Antibody side chains against an archaeal HTH iclR-type domain

The surface this antibody Fv covers on its target, an archaeal HTH iclR-type domain-containing protein, runs from a helix end across a loop to neighboring strands, mixing charged and hydrophobic side chains.

Target: MHKAKKADEEKIKAIKKALKSRPDGLWIRELARASGLDKSTVSRYMSSYLASETQQEFLGRNKIIRLK

Starting antibody: VH: EVQLQESGTELVKPGASVKISCKASGYTFTDNSIHWVKQRPEQGLEWIGYIYTSDGDSKYNEKFKVKATLTADQSSSTAYMQLNSLTSEDSAVYFCKRPVSPGSKKDYWGQGTTLTVSS VL: DIELTQSPSSLSASLGGKVTITCKASQDVSIFLGWYQHKPGKGPRLLIHYTALSVPGIPSRFRGSGSGRDYSFSISNLEGGDIATYYCLQYHNGYTFGGGTKLEIK

Here is the predicted structure of the unmutated complex.
């Protein structure tokens, strides 16, 4: 159904907008807050749909993420 | 080795425009945004803006939004900054740089481009 | 926009001594704060990023600390080669450089 694909595209757009504002990266918690999505959703998208478009590195126990 | 090679020293007249280049090598150009920084002795360091080299999206410090235009050419792995309507206030050293990350071994900056707008 | 107030604007210290420079942000910068050394005729050199993480090759006598809005940078066992201007940079939201601290060593 095109409706379900549009909802996924809106989440991708919100996440990318948040990432683009912070070219040196941001905490995954900040990414969730800035995109208006819960952390589990953001984490799932980081490991799937947006994995190849992002650089993700640990600083201590927490992850910092930026767009490539 | 990662390098950002800028265009050379520029001497220009007031009112003119100039386009400064930043050629990247040693990494995949589209994997990093490019930032631009202005340096003057009395005013220190000022951030101008950045550009995502993969799609050309850019963001500017409000102070520079009219003055500067950032572009990128993927085919030549080169980022550009055009400065318009030059005045003596635009005389400075201009740097391009990559973002930092937690795993960065160093911060990569261009060598700087000295722009002199005639006195 | 996030403002950074860097203090002091200049200082003079003795060889072998210690100096401390502070950087106060107008908003929480979530440890996204770095410290640069800048010498005339050279590009800025990153010493510390993410508040306290030394760049490889930087001596341990360069140290950073802080959280929230309040950050500090220190140089101990001062050497003549430390004569420079030092800047903080926040990269939490947009980029802001501090006003700089000129360090002289007697």
């Amino acid at each position: 159904m095109h409706k379900a694909k549009k909802a996924d595209e809106e989440k991708i757009k919100a996440i990318k907008k948040a990432l683009k504002s912070r070219p040196d990266g941001l905490w995954i918690r900040e990414l969730a807050r800035a995109s208006g999505l819960d952390k589990s959703t953001v984490s799932r998208y980081m490991s799937s749909y947006l994995a190849s478009e992002t650089q993700q590195e640990f600083l201590g126990r927490n992850k910092i993420i930026r767009l490539k | 080795e990662v390098q950002l090679q800028e265009s050379g020293t520029e001497l220009v007249k007031p009112g003119a425009s100039v386009k400064i280049s930043c050629k990247a090598s040693g990494y995949t150009f589209t994997d990093n945004s490019i930032h631009w920084v202005k340096q003057r002795p009395e005013q220190g360091l000022e951030w101008i803006g950045y550009i995502y080299t993969s799609d050309g999206d850019s963001k500017y410090n409000e102070k520079f939004k009219v003055k500067a235009t950032l572009t990128a050419d993927q085919s030549s792995s080169t980022a550009y900054m055009q400065l318009n309507s030059l005045t003596s206030e635009d005389s400075a050293v201009y740097f391009c740089k990559r973002p930092v990350s937690p795993g960065s071994k160093k911060d990569y900056w261009g060598q700087g481009t000295t722009l002199t707008v005639s006195s | 926009d996030i403002e950074l107030t860097q203090s002091p604007s200049s200082l003079s210290a003795s060889l072998g001594g210690k100096v401390t420079i502070t950087c106060k942000a107008s908003q929480d910068v979530s440890i996204f704060l770095g410290w640069y050394q800048h010498k005339p005729g050279k590009g800025p050199r990153l010493l510390i990023h993410y508040t306290a993480l030394s760049v490889p090759g930087i001596p341990s006598r360069f140290r950073g600390s802080g959280s929230g809005r309040d950050y500090s940078f220190s140089i101990s066992n001062l050497e003549g080669g430390d004569i420079a201007t030092y800047y903080c940079l926040q990269y939490h939201n947009g980029y802001t450089f501090g006003g700089g601290t000129k360090l002289e060593i007697k």

All structures and binding effects here are computed, not measured. H: and L: mark the antibody's heavy and light chains, each numbered sequentially; unprefixed residues are the target's. Each candidate is compared with the reference, the best design so far.

1. What follows from H:D31G + H:Y50F + L:Y50Q? H:Asp31 (CDR-H1) grazes Arg66 and Lys68, H:Tyr50 (CDR-H2) hydrogen-bonds to the Lys20 backbone and rests on Pro23, and L:Tyr50 (CDR-L2) covers Leu59 and Ile64. Prediction: The modelled interface deteriorates sharply. No reliable pose emerges, so contacts cannot identify the cause.

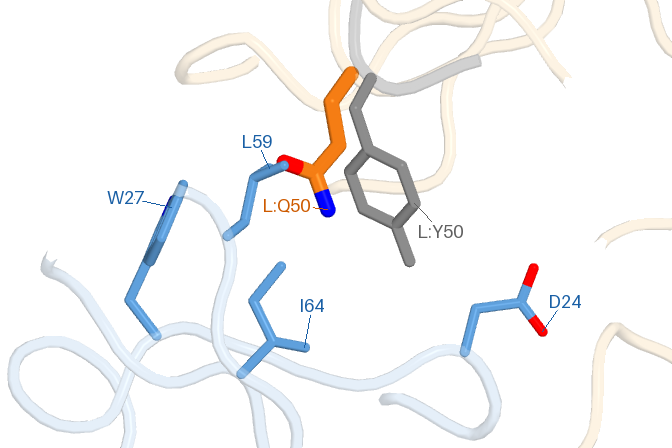
L:Y50Q overlaid on the reference pose near Leu59 and Ile64, with old side chains gray, new ones orange and target residues blue. In every panel, a dashed line is a polar contact in that particular model; the text counts only contacts that most of the models share.

2. How does L:S30L + L:F32L + L:Y95N fare? In CDR-L1, L:Ser30 hydrogen-bonds to Trp27 and Glu30, while L:Phe32 covers Gly25, Leu26, Trp27 and Ile64. L:Tyr95 (CDR-L3) packs against and hydrogen-bonds to Asp24. Prediction: The combination is computed to be unfavorable. All three replacements merely skim the target, suggesting that the loop needs broad rings and polar partners.

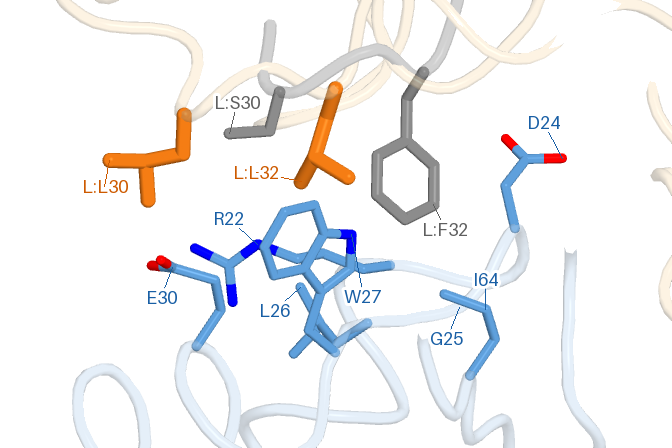
L:F32L and L:S30L beside Gly25, Leu26, Trp27 and Glu30.

3. What about H:Y50Q + H:D55Q + L:S30M? H:Tyr50 touches Lys20 and Pro23, H:Asp55 (CDR-H2) forms a salt bridge with Lys20, and L:Ser30 bonds to Trp27 and Glu30. Prediction: The modelled interface deteriorates. H:Gln50 retains Pro23, H:Gln55 meets Leu67 and L:Met30 keeps the backbone bond to Trp27. Lost polar links to Lys20 and Glu30 probably outweigh gains elsewhere.

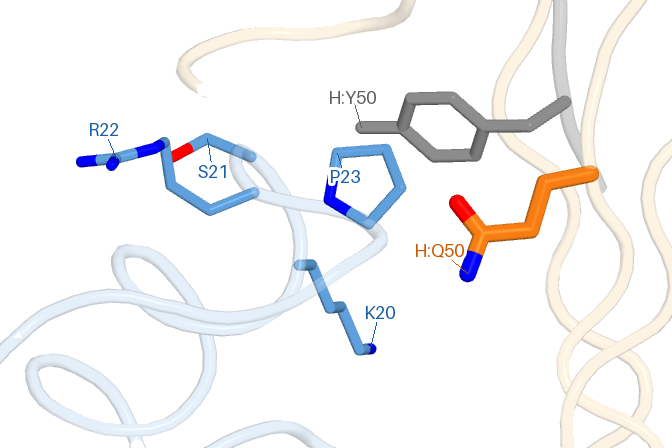
H:Y50Q near Lys20 and Pro23.

4. What does H:N32F + H:S101D + L:H92Y do? H:Asn32 (CDR-H1) hydrogen-bonds to Arg66, H:Ser101 (CDR-H3) brushes Glu57, and L:His92 (CDR-L3) packs against and bonds to Arg22. Prediction: The modelled interface improves, making this the reference. H:Phe32 lies against Arg66, H:Asp101 bonds to Gln55, and L:Tyr92 keeps its packing and backbone bond at Arg22 while reaching Glu30. Aromatic faces suit arginine's flat, charged group, though no swap can be credited alone.

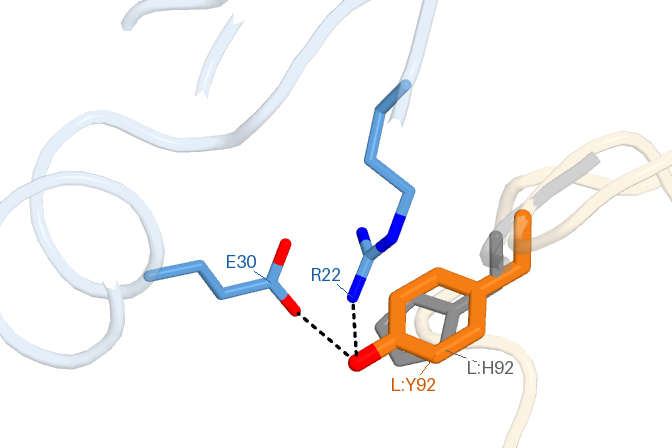
L:H92Y with Arg22 and Glu30.

5. Where does H:P102L + H:G103K lead? In CDR-H3, H:Pro102 rests on Gln55, Glu57 and Arg66, which leaves H:Gly103 just brushing the first two. Prediction: The pair is computed to be favorable and is carried forward. H:Leu102 adds packing on Ile64 and Ile65 and a backbone bond to Gln55, possible because leucine has the amide hydrogen proline lacks. H:Lys103 lies against Glu57. Fuller coverage of the strands is the likely benefit.

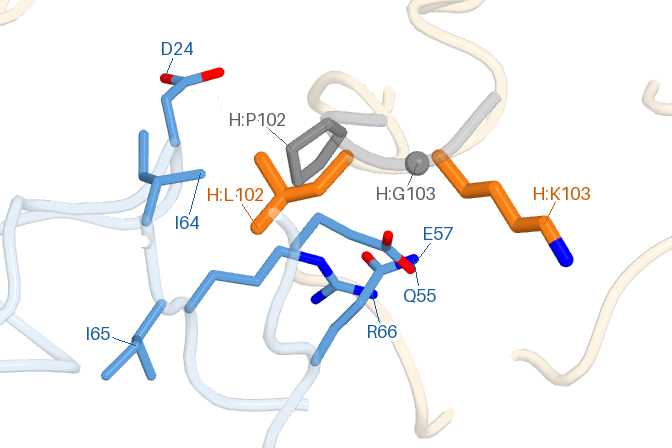
H:P102L and H:G103K beside Gln55, Glu57, Ile64, Ile65 and Arg66.

6. How does H:D31E + L:Y91E + L:Y95E compare? H:Asp31 now bonds to Arg66 through its backbone. Both CDR-L3 tyrosines lie against Asp24, with L:Tyr95 also bonding to it and touching Pro23. Prediction: This candidate is computed to be strongly unfavorable. H:Glu31 keeps its bond and reaches Lys68, but both light-chain glutamates put negative charge beside Asp24, making repulsion the probable cause.

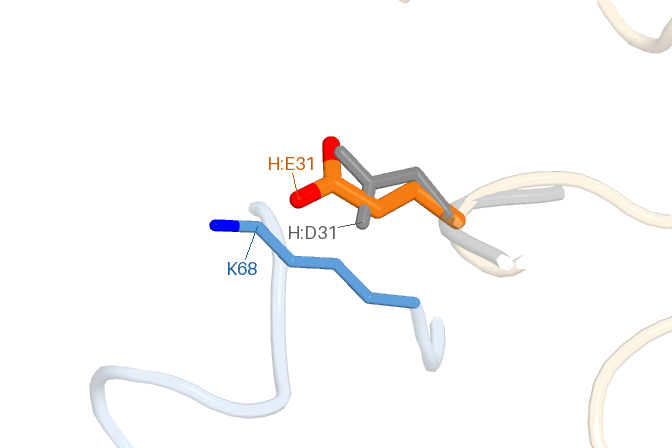
H:D31E next to Lys68.

7. What comes of H:Y52K + H:D57E + H:L102A? In CDR-H2, H:Tyr52 covers Lys20, Pro23 and Leu67, and H:Asp57 salt-bridges Lys20. H:Leu102 spans the strands. Prediction: The modelled interface deteriorates severely, leaving no dependable pose. Removing two large packing groups and introducing a positive charge near Lys20 are plausible causes, without contacts to confirm them.

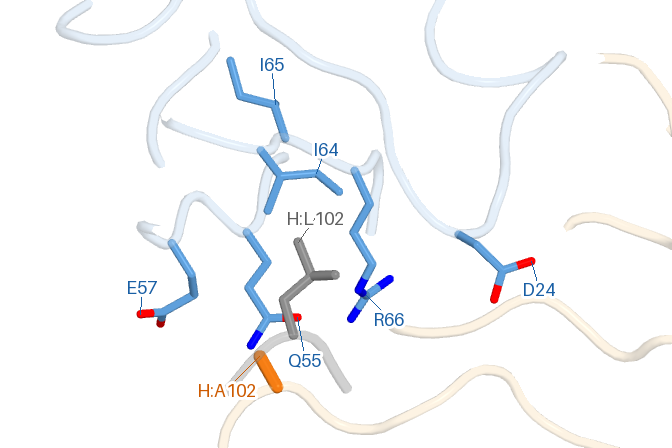
H:L102A overlaid on the reference pose near Gln55, Glu57, Ile64 and Arg66.

8. What is the effect of H:D31W + H:D101N + L:Y50W? H:Asp31 bonds to Arg66 and H:Asp101 to Gln55; L:Tyr50 covers Leu59 and Ile64 and now bonds to the Asp24 backbone. Prediction: The modelled interface is essentially unchanged, and the reference stays. H:Trp31 keeps the backbone bond and adds Lys68, H:Asn101 still bonds to Gln55, and L:Trp50 preserves the packing without the Asp24 bond. Neither aspartate's charge seems essential.

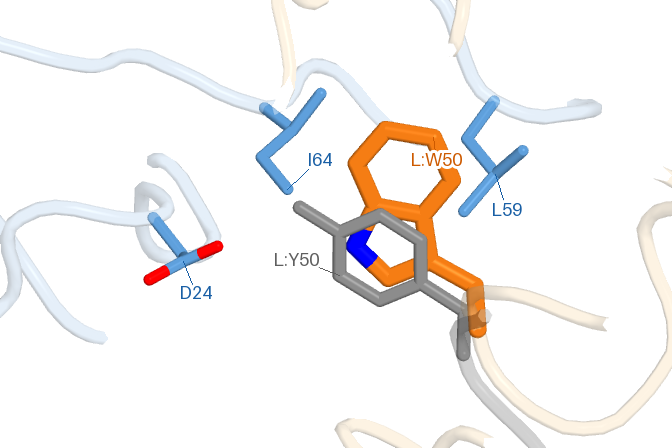
L:Y50W with Asp24, Leu59 and Ile64.

9. What happens with H:Y52N + H:D57P + L:S30R? H:Tyr52 and H:Asp57 both hold Lys20, the ring also covering Pro23 and Leu67, while L:Ser30 now only skims Trp27 and Glu30. Prediction: These swaps are computed to be very unfavorable. H:Asn52 scarcely reaches Lys20 and H:Pro57 has no lasting contact. L:Arg30 salt-bridges Glu30 but approaches the like-charged Arg33. The loosened hold around Lys20 probably matters most.

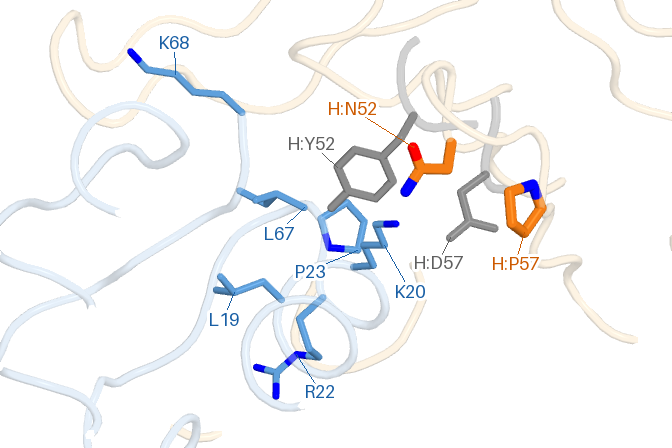
H:Y52N and H:D57P near Lys20, Pro23 and Leu67.

10. How does H:S33L + H:D55Y + L:Y92E turn out? H:Ser33 (CDR-H1) grazes Pro23, H:Asp55 pairs with Lys20, and L:Tyr92 rests on Arg22 with a backbone bond. Prediction: The modelled interface deteriorates. H:Leu33 meets Pro23, H:Tyr55 reaches Glu53 and Leu67, and L:Glu92 salt-bridges Arg22. These gains apparently cannot offset losing a Lys20 salt bridge, the backbone bond, and the Pro23 packing of H:His35 and H:Tyr52.

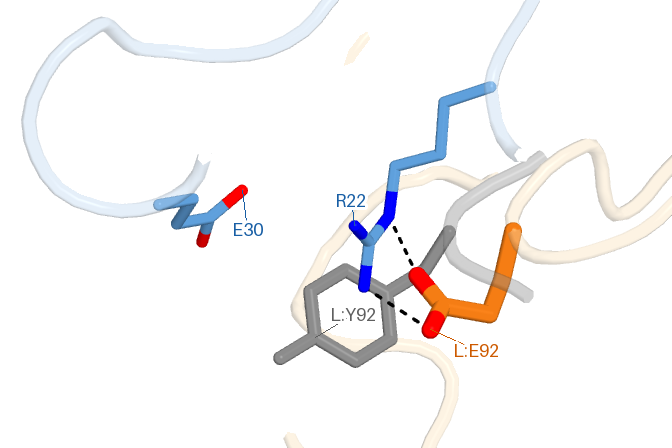
L:Y92E with Arg22 and Glu30.

11. What results from H:F32L + L:S30G? H:Phe32 lies against Arg66, and L:Ser30 lightly touches Trp27 and Glu30. Prediction: A large deterioration appears in the modelled interface. H:Leu32 only grazes Gln55 and Arg66, and L:Gly30 loses contact. Neighboring bonds to both strand residues vanish and H:Arg98 nears Arg66, suggesting that the ring helps position the heavy-chain loops.

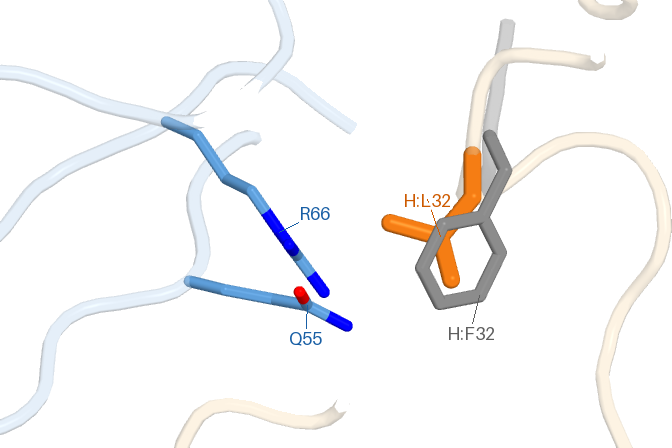
H:F32L beside Gln55 and Arg66.

12. What of H:D31R + H:K103L + L:Y92F? H:Asp31 bonds to Arg66, H:Lys103 lies against Glu57, and L:Tyr92 holds Arg22. Prediction: The set is computed to be highly unfavorable, with no trustworthy pose. Arginine near Arg66 and Lys68 could be repelled, and Glu57 loses a positive neighbor, but both explanations are conjecture.

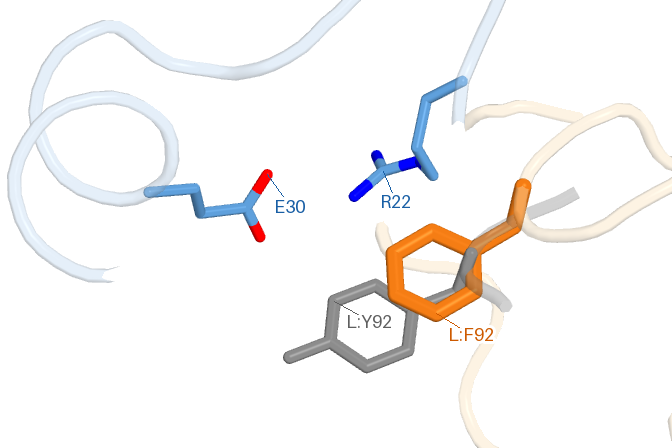
L:Y92F near Arg22 and Glu30.

13. How does H:D31E + H:D101S + L:Y50L perform? H:Asp31 bonds to Arg66, H:Asp101 to Gln55, and L:Tyr50 touches Asp24, Leu59 and Ile64. Prediction: The outcome is computed to be unfavorable. H:Glu31 again keeps its bond and meets Lys68, but H:Ser101 hardly reaches Gln55 and L:Leu50 retains only Leu59. Either loss might contribute; candidate 8 kept both the Gln55 bond and the Ile64 packing.

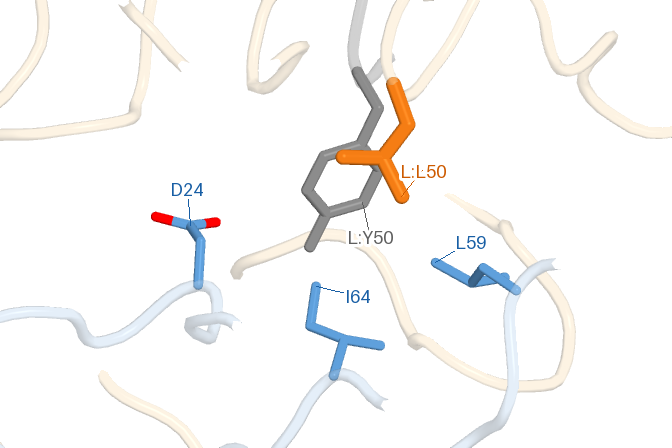
L:Y50L with Asp24, Leu59 and Ile64.

14. What does H:Y50A + H:V100D + L:Y91L bring? H:Tyr50 touches Lys20 and Pro23, H:Val100 (CDR-H3) skims Asp24 and Arg66, and L:Tyr91 rests on Asp24. Prediction: The modelled interface deteriorates. L:Leu91 keeps its packing and H:Asp100 salt-bridges Arg66, but H:Asp31 and H:Phe32 let go of that arginine. H:Ala50 loses contact altogether, so uncovering Pro23 may add to the cost.

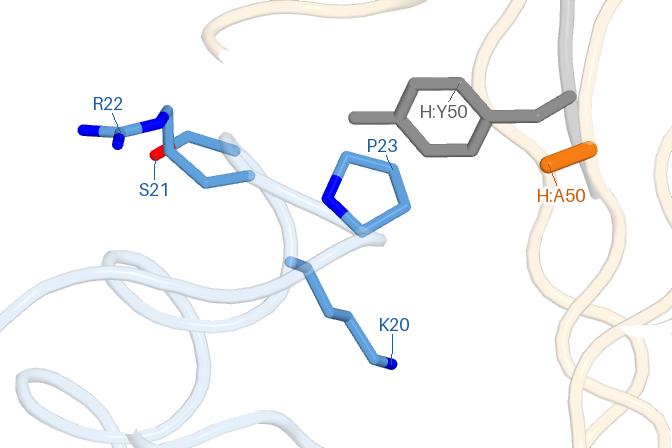
H:Y50A near Lys20 and Pro23.

15. What follows from H:L102I + L:Y50E + L:Y95L? H:Leu102 spans the strands, L:Tyr50 touches Asp24, Leu59 and Ile64, and L:Tyr95 holds Pro23 and Asp24. Prediction: The modelled interface deteriorates markedly. H:Ile102 loses Gln55 and Ile65, L:Glu50 shifts to Trp27, and L:Leu95 only brushes Asp24. Isoleucine's branch near the backbone may fit poorly, though the simultaneous losses obscure its share.

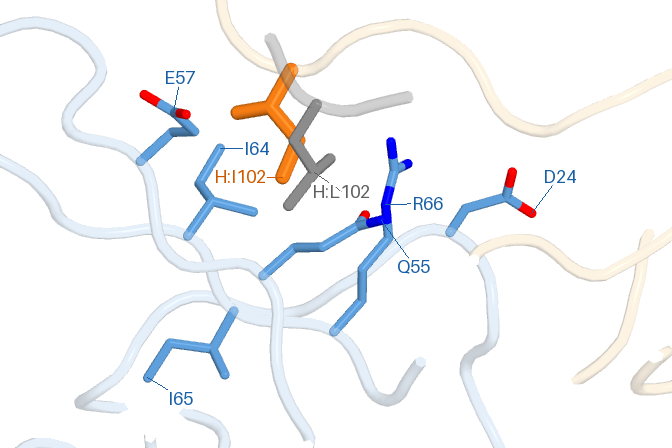
H:L102I among Gln55, Glu57, Ile64, Ile65 and Arg66.

16. How does H:L102D + H:K105I + L:Y50W fare? H:Leu102 packs across the strands, H:Lys105 (CDR-H3) makes no persistent contact, and L:Tyr50 touches Asp24, Leu59 and Ile64. Prediction: It is computed to be strongly unfavorable. H:Asp102 touches only Glu57, H:Ile105 stays clear, and L:Trp50 packs as in the neutral candidate 8. Trading hydrophobic bulk for an acid beside Glu57 is the likeliest explanation.

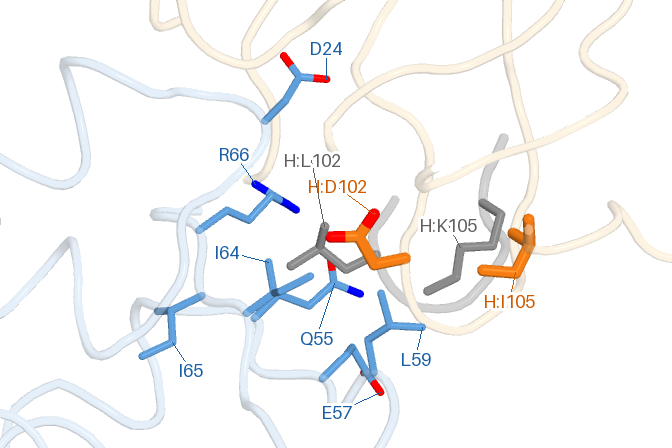
H:L102D and H:K105I with Gln55, Glu57, Ile64 and Arg66.

17. What comes of H:S33V + H:Y52W + L:L53V? H:Ser33 grazes Pro23, H:Tyr52 covers Lys20, Pro23 and Leu67, and L:Leu53 (CDR-L2) rests on Leu59. Prediction: The modelled interface improves, and this candidate becomes the reference. H:Val33 packs against Pro23, while H:Trp52 keeps the old ring's partners and bonds to the Lys20 backbone, a link H:Tyr50 loses. H:His35 moves from Pro23 to bond with Asp24, and L:Val53 only skims Leu59. Snugger packing around Pro23 probably helps.

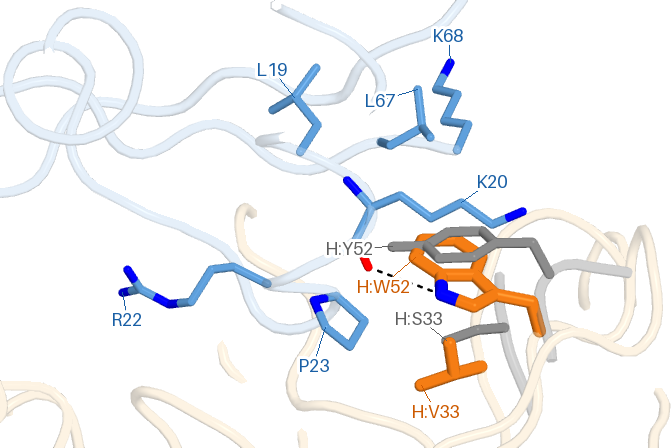
H:Y52W and H:S33V around Lys20, Pro23 and Leu67.

18. What happens with H:S54K + L:Y50Q + L:Y91S? H:Ser54 (CDR-H2) has no lasting contact, L:Tyr50 covers Leu59 and Ile64, and L:Tyr91 rests on Asp24. Prediction: The swaps are computed to be favorable and are kept. H:Lys54 hydrogen-bonds to the Lys68 backbone, L:Gln50 retains only Leu59, and L:Ser91 just brushes Asp24. The new bond may help, but contacts do not fully explain a gain with less packing. Both tyrosines appear dispensable here.

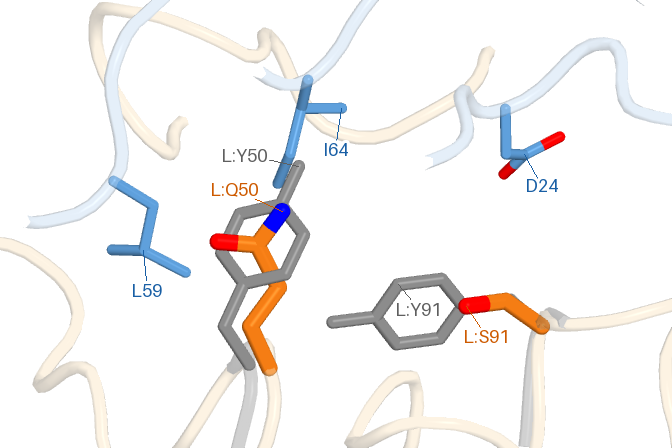
L:Y50Q and L:Y91S near Asp24, Leu59 and Ile64.

Candidate 18 is the best overall, accumulating the swaps of candidates 4, 5, 17 and 18. Its modelled interface is confidently placed and much improved over the start.

Final antibody: VH: EVQLQESGTELVKPGASVKISCKASGYTFTDFVIHWVKQRPEQGLEWIGYIWTKDGDSKYNEKFKVKATLTADQSSSTAYMQLNSLTSEDSAVYFCKRPVDLKSKKDYWGQGTTLTVSS VL: DIELTQSPSSLSASLGGKVTITCKASQDVSIFLGWYQHKPGKGPRLLIHQTAVSVPGIPSRFRGSGSGRDYSFSISNLEGGDIATYYCLQSYNGYTFGGGTKLEIK

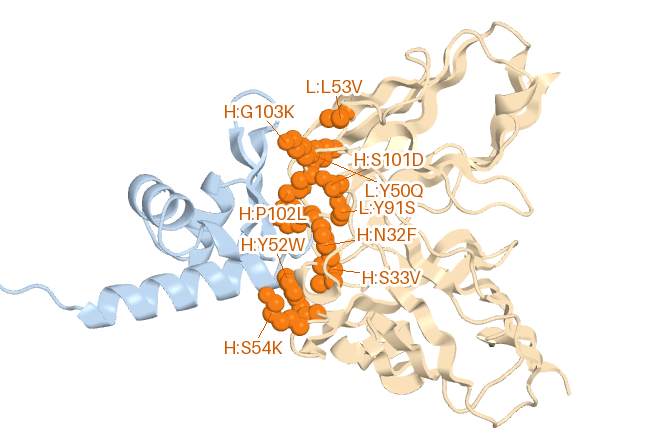
The final complex, target pale blue and antibody pale orange, with side chains that differ from the start as orange spheres.

What does this target want? Because swaps came in groups, individual preferences remain inferences. Around Lys20 and Pro23, the predictions favor a large aromatic at H:52, tyrosine at H:50, compact valine at H:33 and acids at H:55 and H:57. On the strands, they favor phenylalanine at H:32 against Arg66, leucine at H:102, a hydrogen-bonding residue at H:101 and lysine at H:103 beside Glu57. Lysine at H:54 can reach the Lys68 backbone.

Along the loop, they favor rings at L:32, L:92 and L:95, facing Trp27, Arg22 and Asp24 respectively, with serine at L:30 near Glu30. L:50 and L:91 can accept smaller, neutral polar residues.

The predictions disfavor acids beside Asp24 or at H:102, shrinking the rings at H:32, H:52, L:32 or L:95, and giving up the Lys20 salt bridges. A new salt bridge does not appear to repay lost packing and hydrogen bonds.